# Worked Example: A Helical Minibinder for a Ubiquitin-Conjugating Enzyme

The target is a putative ubiquitin-conjugating enzyme E2 from Trypanosoma, possibly a single domain of it. The binder is a minibinder of 74 residues.

Target sequence: MSSLSVKRIGKDLQLVLESIKTSTDVDATKARIISVTSESLYEWTVVSSAPANSIYGTLGHNYELAVLFSDDYPHEHPTVSFTTPIYSPLVTPDGNICEKLIESGWTPDQHASDAIMLVLYKVFEDYAERCEADVHQEARKCLELDPIEYEERVRHFH

Starting binder sequence: SMSPLDQKEYEEDKKEMRENIAEKQKNVEAAERGGDPKKIKEAREMLAAVKLLYVTFTGSQKYKAIWKEVKKKI

Computed backbone of the complex, before any changes:
């Protein structure tokens, strides 16, 4: 195991846990990290809430993500995926996300929470326009052609 | 193998991590005296995180096995 990766992941875990302690429910337009637990230092389970004013935020449940680190972290960004089913142009039916979404802006001085928040932002807040990182083209076409049907698919996807 | 400088840095990192564990243990004790379930849970989660860091950093197989069993019970 890399000494740098272990120390950075450990620092980043403490930072995200501290940020959760200071967060509030005052901004209905923002996704939030609710909790982080870890099976090992390299494998995090993240529970997130969608923005309260979004179609995703009205469903009565949160969204779970898996976050995986390599021994090349922080030079290699973490891998982020959804383990809660989600209907989105940016997420495959199996929960996978285009690596370019994080990779394109990743720098080693960032923290794991930055990668997580970027994913939450793109998926829950910034999904209306076509994106190079789109990975679920049927969902993209549905959103463009029939927004009412899109909302029904979001509500019933599992 | 480690150089003498690398060994010194490793021992300093271990000491810093042990001090961090002691600090987070004090935070748990203070939260428990205060009685707020949310603050107690938050303090316990932070303590668990810094212990996981220490076990991972030192590579101890004994502590890895113990941590795995503790996580099953949480």
């Amino acid at each position: 195991m890399s000494s740098l990766s272990v120390k950075r992941i450990g620092k980043d875990l403490q930072l995200v846990l501290e940020s959760i302690k200071t967060s509030t429910d005052v901004d209905a337009t923002k996704a939030r990290i609710i909790s982080v637990t870890s099976e090992s230092l390299y494998e995090w389970t993240v529970v997130s809430s969608a923005p309260a004013n979004s179609i995703y935020g009205t469903l009565g449940h949160n969204y779970e993500l898996a976050v995986l680190f390599s021994d090349d972290y922080p030079h290699e960004h973490p891998t982020v995926s959804f383990t809660t089913p989600i209907y989105s142009p940016l997420v495959t039916p199996d929960g996978n996300i285009c690596e370019k979404l994080i990779e394109s802006g990743w720098t080693p001085d960032q923290h794991a929470s930055d990668a997580i928040m970027l994913v939450l932002y793109k998926v829950f807040e910034d999904y209306a326009e076509r994106c190079e990182a789109d990975v679920h083209q049927e969902a993209r076409k549905c959103l463009e052609l029939d927004p009412i049907e899109y909302e029904e698919r979001v509500r019933h996807f599992h | 193998s480690m150089s003498p400088l690398d060994q010194k840095e490793y021992e300093e990192d271990k000491k810093e991590m042990r001090e961090n564990i002691a600090e987070k243990q004090k935070n748990v004790e203070a939260a428990e005296r205060g009685g707020d379930p949310k603050k107690i849970k938050e303090a316990r989660e932070m303590l668990a995180a810094v212990k996981l860091l220490y076990v991972t950093f030192t590579g101890s197989q004994k502590y890895k096995a113990i941590w795995k069993e503790v996580k099953k019970k949480i």

Everything said here about structure and binding comes from computation, not from measurement. Whether any of these designs binds in reality is unknown.

The site lies mainly on the target's first helix, with S3, V6, K7, G10, L13, Q14, L17, E18 and K21. Next to it are M1, the strand residue S38, and the loop residues E39, S40, L41 and Y42. The surface is mixed: V6, L13, L17 and L41 are nonpolar, K7 and K21 are positively charged, and E18 and E39 are negatively charged.

The starting binder meets this site with two helices. On helix 1, D13 forms a salt bridge with the target's K7, M17 rests against the same lysine, and N20 hydrogen-bonds to Q14. On helix 2, E42 lies against K21, M46 against Q14, L17 and E18, A49 against L13, and V50 against Q14. Further along, L52 touches S40 and L41, L53 touches V6 and G10, T56 touches V6 and L41, and F57 covers V6 and K7. Helix 3 makes no steady contact. This design is the first incumbent, and each variant is built on the incumbent of its moment.

## 1. L5→A with E9→Q

The L5→A, E9→Q variant, set against the incumbent, is predicted to be a far weaker binder of the target. The incumbent stays.

Both residues are on helix 1, and neither has a steady target contact in the incumbent. One change trims a nonpolar side chain; the other removes a negative charge. The variant's placement on the target is not predicted with confidence, so its contacts cannot be read. Nothing in the old contacts explains so large a drop, and the two changes cannot be separated.

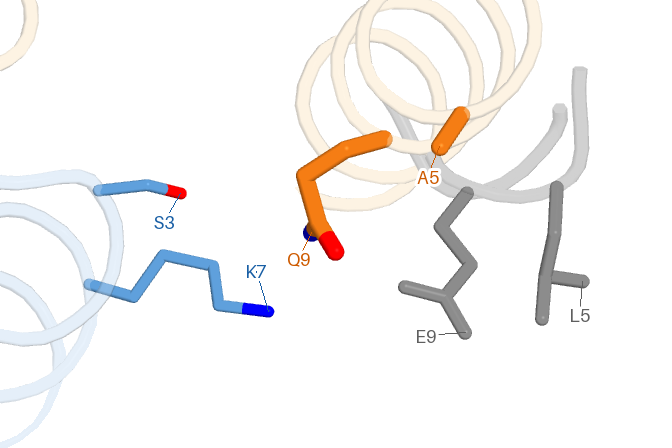
L5→A and E9→Q near the target's S3 and K7, with the old side chains in gray, the new ones in orange, the target's residues in blue, and the variant laid onto the incumbent's pose. Throughout, dashed lines are the polar contacts of just the one model drawn; the discussion ignores those that don't recur across predictions.

## 2. A49→L with F57→W

All told, the A49→L, F57→W variant is predicted to bind the target much more weakly. The incumbent is kept.

Both positions are on helix 2 and touch the target's helix: A49 meets L13, and F57 covers V6 and K7. Both changes keep a nonpolar character but add bulk. The model no longer settles on a reliable arrangement. Crowding at one or both positions is a plausible inference, though the pair does not show which.

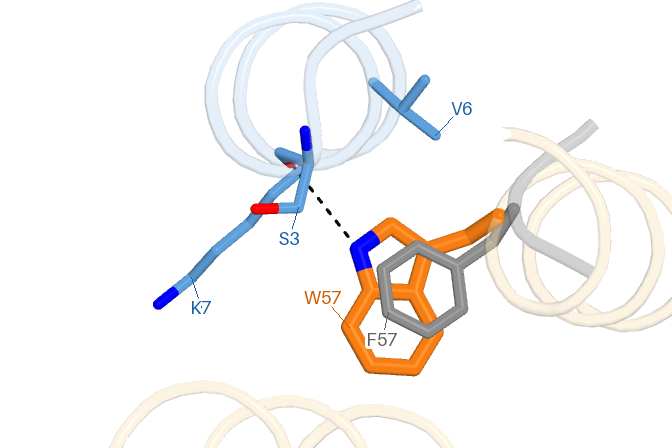
F57→W beside the target's S3, V6 and K7.

## 3. L53→F

For binding to the target, L53→F is predicted to be strongly detrimental. The incumbent does not change.

L53 sits on helix 2 against the target's V6 and G10. Phenylalanine is also nonpolar, so the character of the contact should survive; what changes is size and shape. With no dependable pose for the variant, its new contacts are unknown. A larger ring may fit poorly here in this version of the binder.

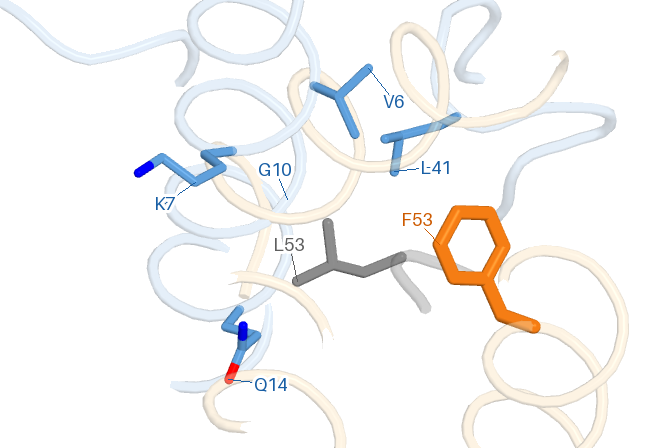
L53→F near the target's V6, K7, G10, Q14 and L41, with the variant laid onto the incumbent's pose.

## 4. A49→E with L52→F

The A49→E, L52→F variant, set against the incumbent, is predicted to be a far weaker binder of the target. The incumbent remains in place.

In the incumbent, A49 lies against the target's L13, and L52 against S40 and L41. In the variant the binder takes up a different pose, and neither new side chain keeps a steady contact. A charged glutamate is a poor partner for nonpolar L13, which may contribute. The ring at position 52 changes at the same time, so the blame cannot be assigned.

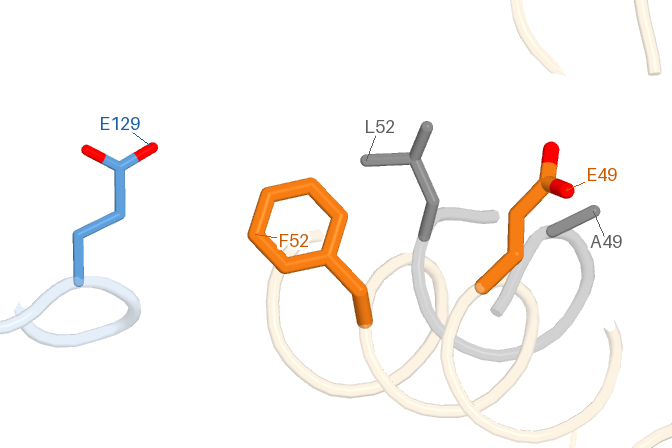
A49→E and L52→F with the target's E129, the old binder laid onto the variant's pose.

## 5. Q25→R

All told, the Q25→R variant is predicted to bind the target much more weakly. The incumbent carries on.

Position 25, on helix 1, has no steady target contact before or after the change, which swaps a neutral polar side chain for a positively charged one. The recorded difference lies elsewhere: the binder's L52 loses its contact with the target's S40. That loss seems too small to account for the size of the drop, which the contacts leave unexplained.

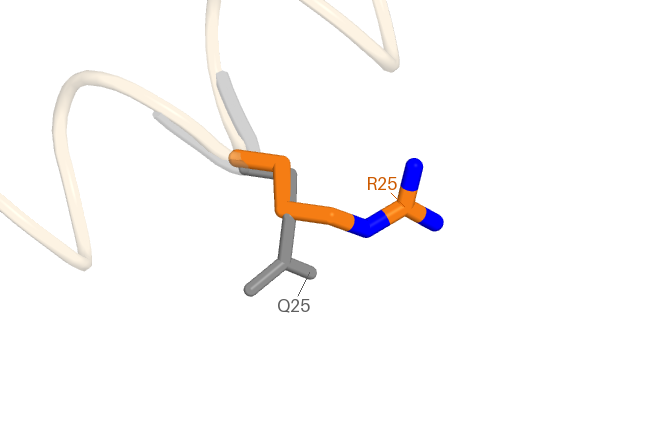
Q25→R, a position with no target residue close by.

## 6. E42→A with L52→K

For binding to the target, E42→A with L52→K is predicted to be strongly detrimental. The incumbent is retained.

E42, on helix 2, lies against the target's K21, where opposite charges suit each other; alanine gives that up. L52 meets S40 and L41, and lysine puts a charge beside nonpolar L41. Either loss could matter, but the variant has no trustworthy pose, and the two changes were made together.

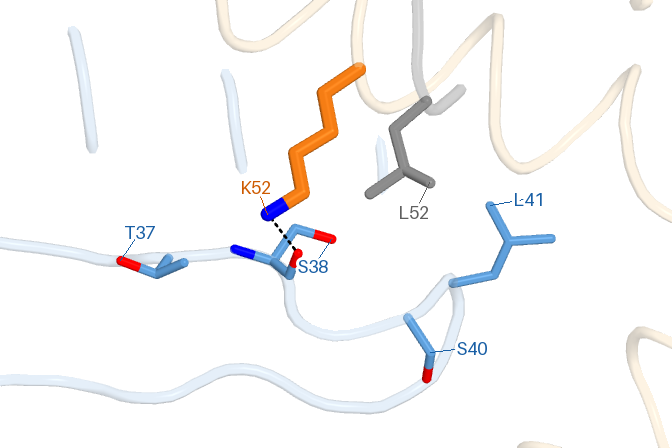
L52→K near the target's T37, S38, S40 and L41.

## 7. M46→F with L52→F

The M46→F, L52→F variant, set against the incumbent, is predicted to be a far weaker binder of the target. The incumbent stands.

M46, on helix 2, reaches the target's Q14, L17 and E18, while L52 covers S40 and L41. Both positions exchange a flexible side chain for a rigid aromatic ring. Polarity hardly changes, so a poor fit is the likelier inference. The predicted placement is again too uncertain to show which ring is at fault.

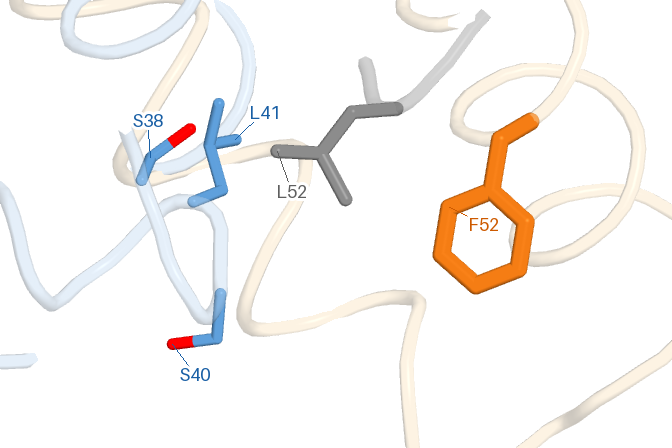
L52→F near the target's S38, S40 and L41, with the variant laid onto the incumbent's pose.

## 8. K71→I

All told, the K71→I variant is predicted to bind the target about as strongly as before. It offers no gain, so the incumbent is not replaced.

K71 is on helix 3, and in this incumbent it has no steady contact with the target. Isoleucine removes the positive charge and makes no steady contact either. A side chain that takes no part in the interface can plausibly be exchanged at little cost.

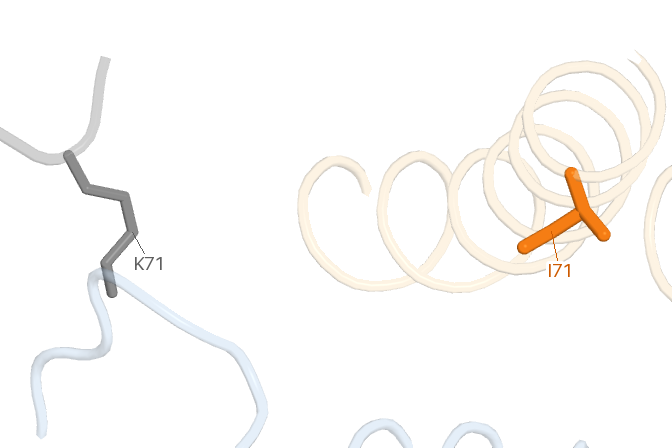
K71→I, with no target residue close by and the old binder laid onto the variant's pose.

## 9. Q61→P with K62→E

For binding to the target, Q61→P with K62→E is predicted to be beneficial. This variant becomes the new incumbent, and both changes are carried forward.

Neither position, both on helix 3, touches the target before or after. The gain appears further along the same helix, where the binder's K71 now forms a salt bridge with the target's E39. The changes may act indirectly, by altering how helix 3 is held, but the pair does not show which one matters.

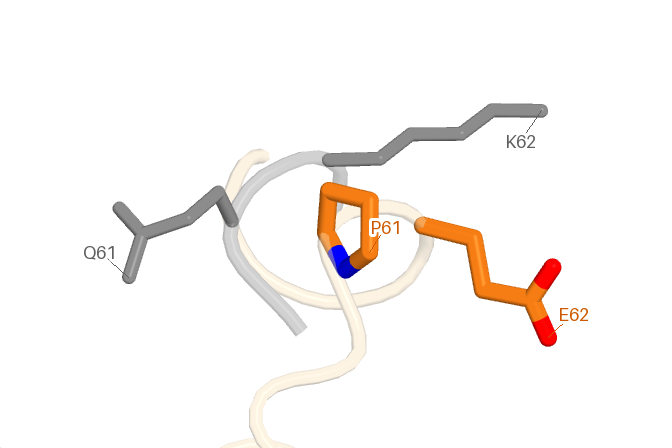
Q61→P and K62→E, with no target residue close by and the old binder laid onto the variant's pose.

## 10. E45→Q with I74→A

The E45→Q, I74→A variant, set against the new incumbent, is predicted to be an equivalent binder of the target. The incumbent holds its place.

E45, on helix 2, only grazes the target's L17, and glutamine does the same without the charge. I74, in the loop at the binder's end, has no steady contact, nor does its alanine replacement. With so little contact at stake, a flat result is unsurprising.

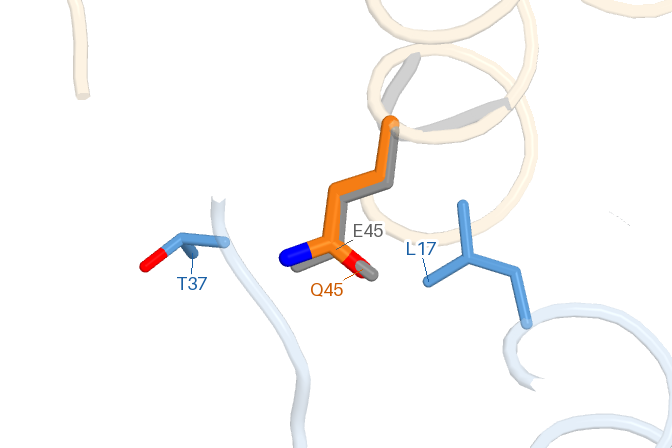
E45→Q near the target's L17 and T37.

## 11. T56→P with K71→H

All told, the T56→P, K71→H variant is predicted to bind the target much more weakly. The incumbent is unchanged.

T56, on helix 2, touches the target's V6 and L41. K71, on helix 3, now lies against E39 and pairs with its charge. Proline tends to disrupt a helix, and histidine is a less dependable positive charge than lysine, so either change could hurt. The model gives no reliable pose to tell them apart.

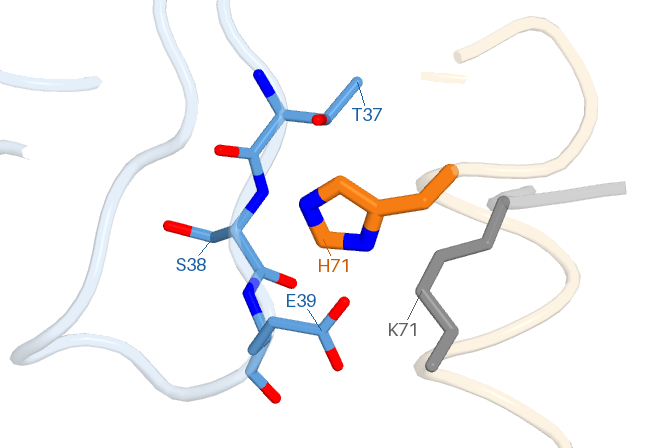
K71→H near the target's T37, S38 and E39, with the variant laid onto the incumbent's pose.

## 12. K51→L

For binding to the target, K51→L is predicted to be beneficial. The variant becomes the incumbent, adding this change to Q61→P and K62→E.

Position 51 is on helix 2 and has no steady target contact as lysine or as leucine. The new contact is on helix 3, where the binder's W67 comes to rest against the target's E39. Replacing a charge with a nonpolar side chain may help the binder's own helices pack, though the contacts do not prove it.

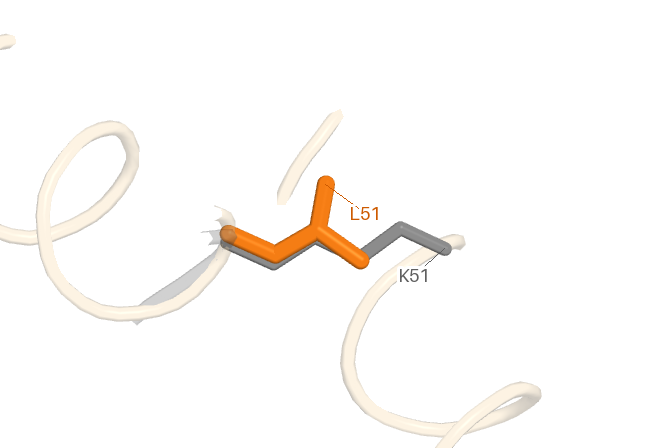
K51→L, a position with no target residue close by.

## 13. L53→F

The L53→F variant, set against the current incumbent, is predicted to be an equivalent binder of the target. It is not carried forward.

Leucine at 53 touches the target's V6 and G10; phenylalanine touches both and adds K7. Elsewhere, the side chain of K71 gains a hydrogen bond to the backbone of the target's S38, while M17 loses its contact with K7. Gains and losses may roughly cancel. The same change looked strongly harmful in the starting design, so its effect seems to depend on the rest of the binder.

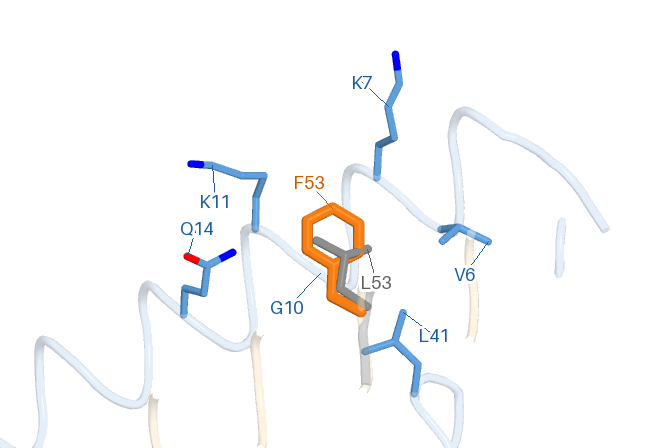
L53→F near the target's V6, K7, G10, K11, Q14 and L41.

## 14. L52→M

All told, the L52→M variant is predicted to bind the target no differently. The incumbent stays.

In this incumbent, L52 lies against the target's S38 and L41. Methionine keeps both contacts and adds S40. It is nonpolar and flexible, as leucine is, which plausibly explains why it is tolerated. The extra contact brings no predicted gain.

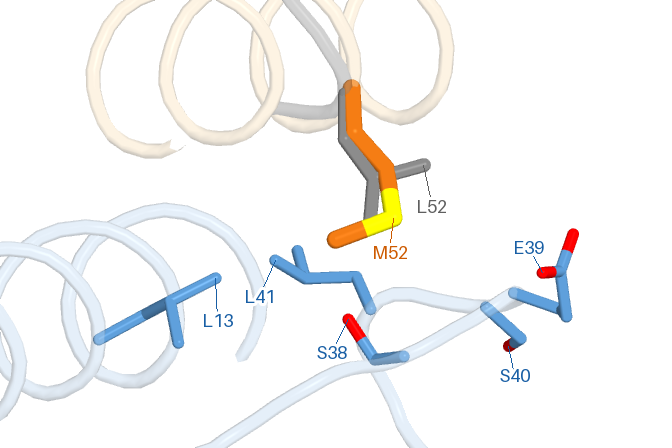
L52→M near the target's L13, S38, E39, S40 and L41.

## 15. L53→Y with T56→R

For binding to the target, L53→Y with T56→R is predicted to be strongly detrimental. The incumbent is kept.

L53 meets the target's V6 and G10, and T56 meets V6 and L41. Tyrosine brings a polar hydroxyl, and arginine brings bulk and charge to a largely nonpolar patch. That mismatch is a reasonable inference, but the variant lacks a confident pose, and the two effects remain entangled.

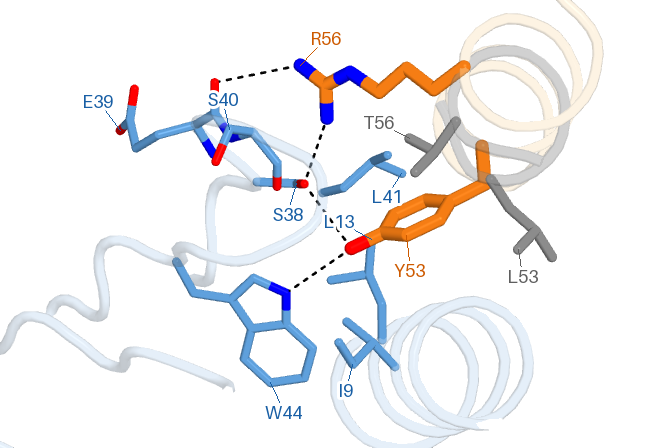
L53→Y and T56→R near the target's I9, L13, S38, E39, S40, L41 and W44.

## 16. V50→T

The V50→T variant, set against the incumbent, is predicted to be an equivalent binder of the target. The incumbent is not displaced.

V50, on helix 2, lies against the target's Q14, and threonine keeps that contact. The two side chains are similar in size, and threonine's added polarity is compatible with a polar neighbor, so little change is plausible.

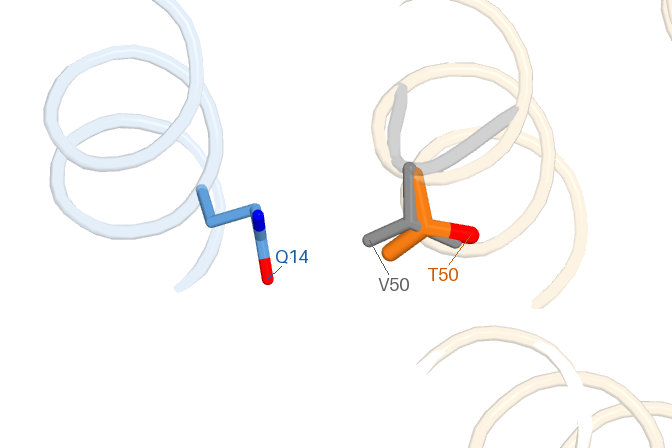
V50→T beside the target's Q14.

## The best design

The overall best is the incumbent from K51→L, which also carries Q61→P and K62→E. It is predicted to bind far more strongly than the starting design, and its interface is predicted with confidence.

Final binder sequence: SMSPLDQKEYEEDKKEMRENIAEKQKNVEAAERGGDPKKIKEAREMLAAVLLLYVTFTGSPEYKAIWKEVKKKI

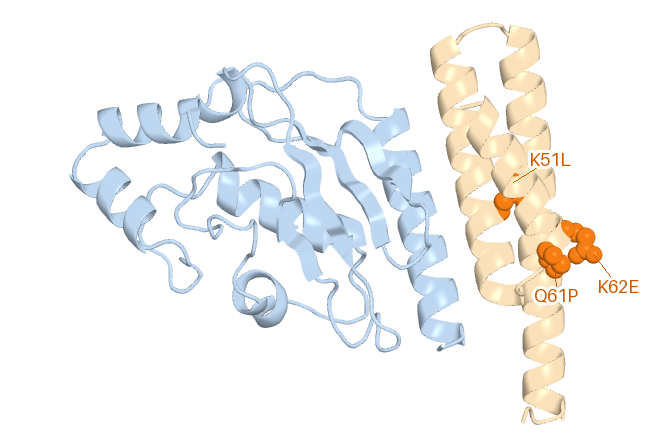
The whole final complex, with the target in pale blue, the binder in pale orange, and the side chains that differ from the start as orange spheres.

## What this target wants from a binder

The predictions favor a nonpolar strip on helix 2 facing the target's helix and the nearby L41. L52 and L53 are central to it, with M46, A49, T56 and F57 alongside. At 52, leucine or methionine serves; phenylalanine and lysine appear only in variants that fare far worse, always with another change. At 53, leucine is the safer choice, since phenylalanine is harmful in one background and neutral in another. Bulk or charge at 49, and proline or arginine at 56, are best treated with caution, though none was tested alone. Position 50 accepts valine or threonine.

Charge should complement the target. In the final model, the binder's E9 and D13 form salt bridges with K7, E42 lies near K21, and K71 pairs with E39, where W67 also rests. Keeping these charges is sensible, but the evidence is indirect: losses at 9 and 42 came with other changes, and K71 was dispensable before it reached E39.

Finally, residues away from the interface deserve attention. All three changes in the best design lie at positions without steady target contact, yet new contacts to E39 accompany them. Q25→R, equally remote, is predicted to be costly. A position that does not touch the target is not necessarily free to vary.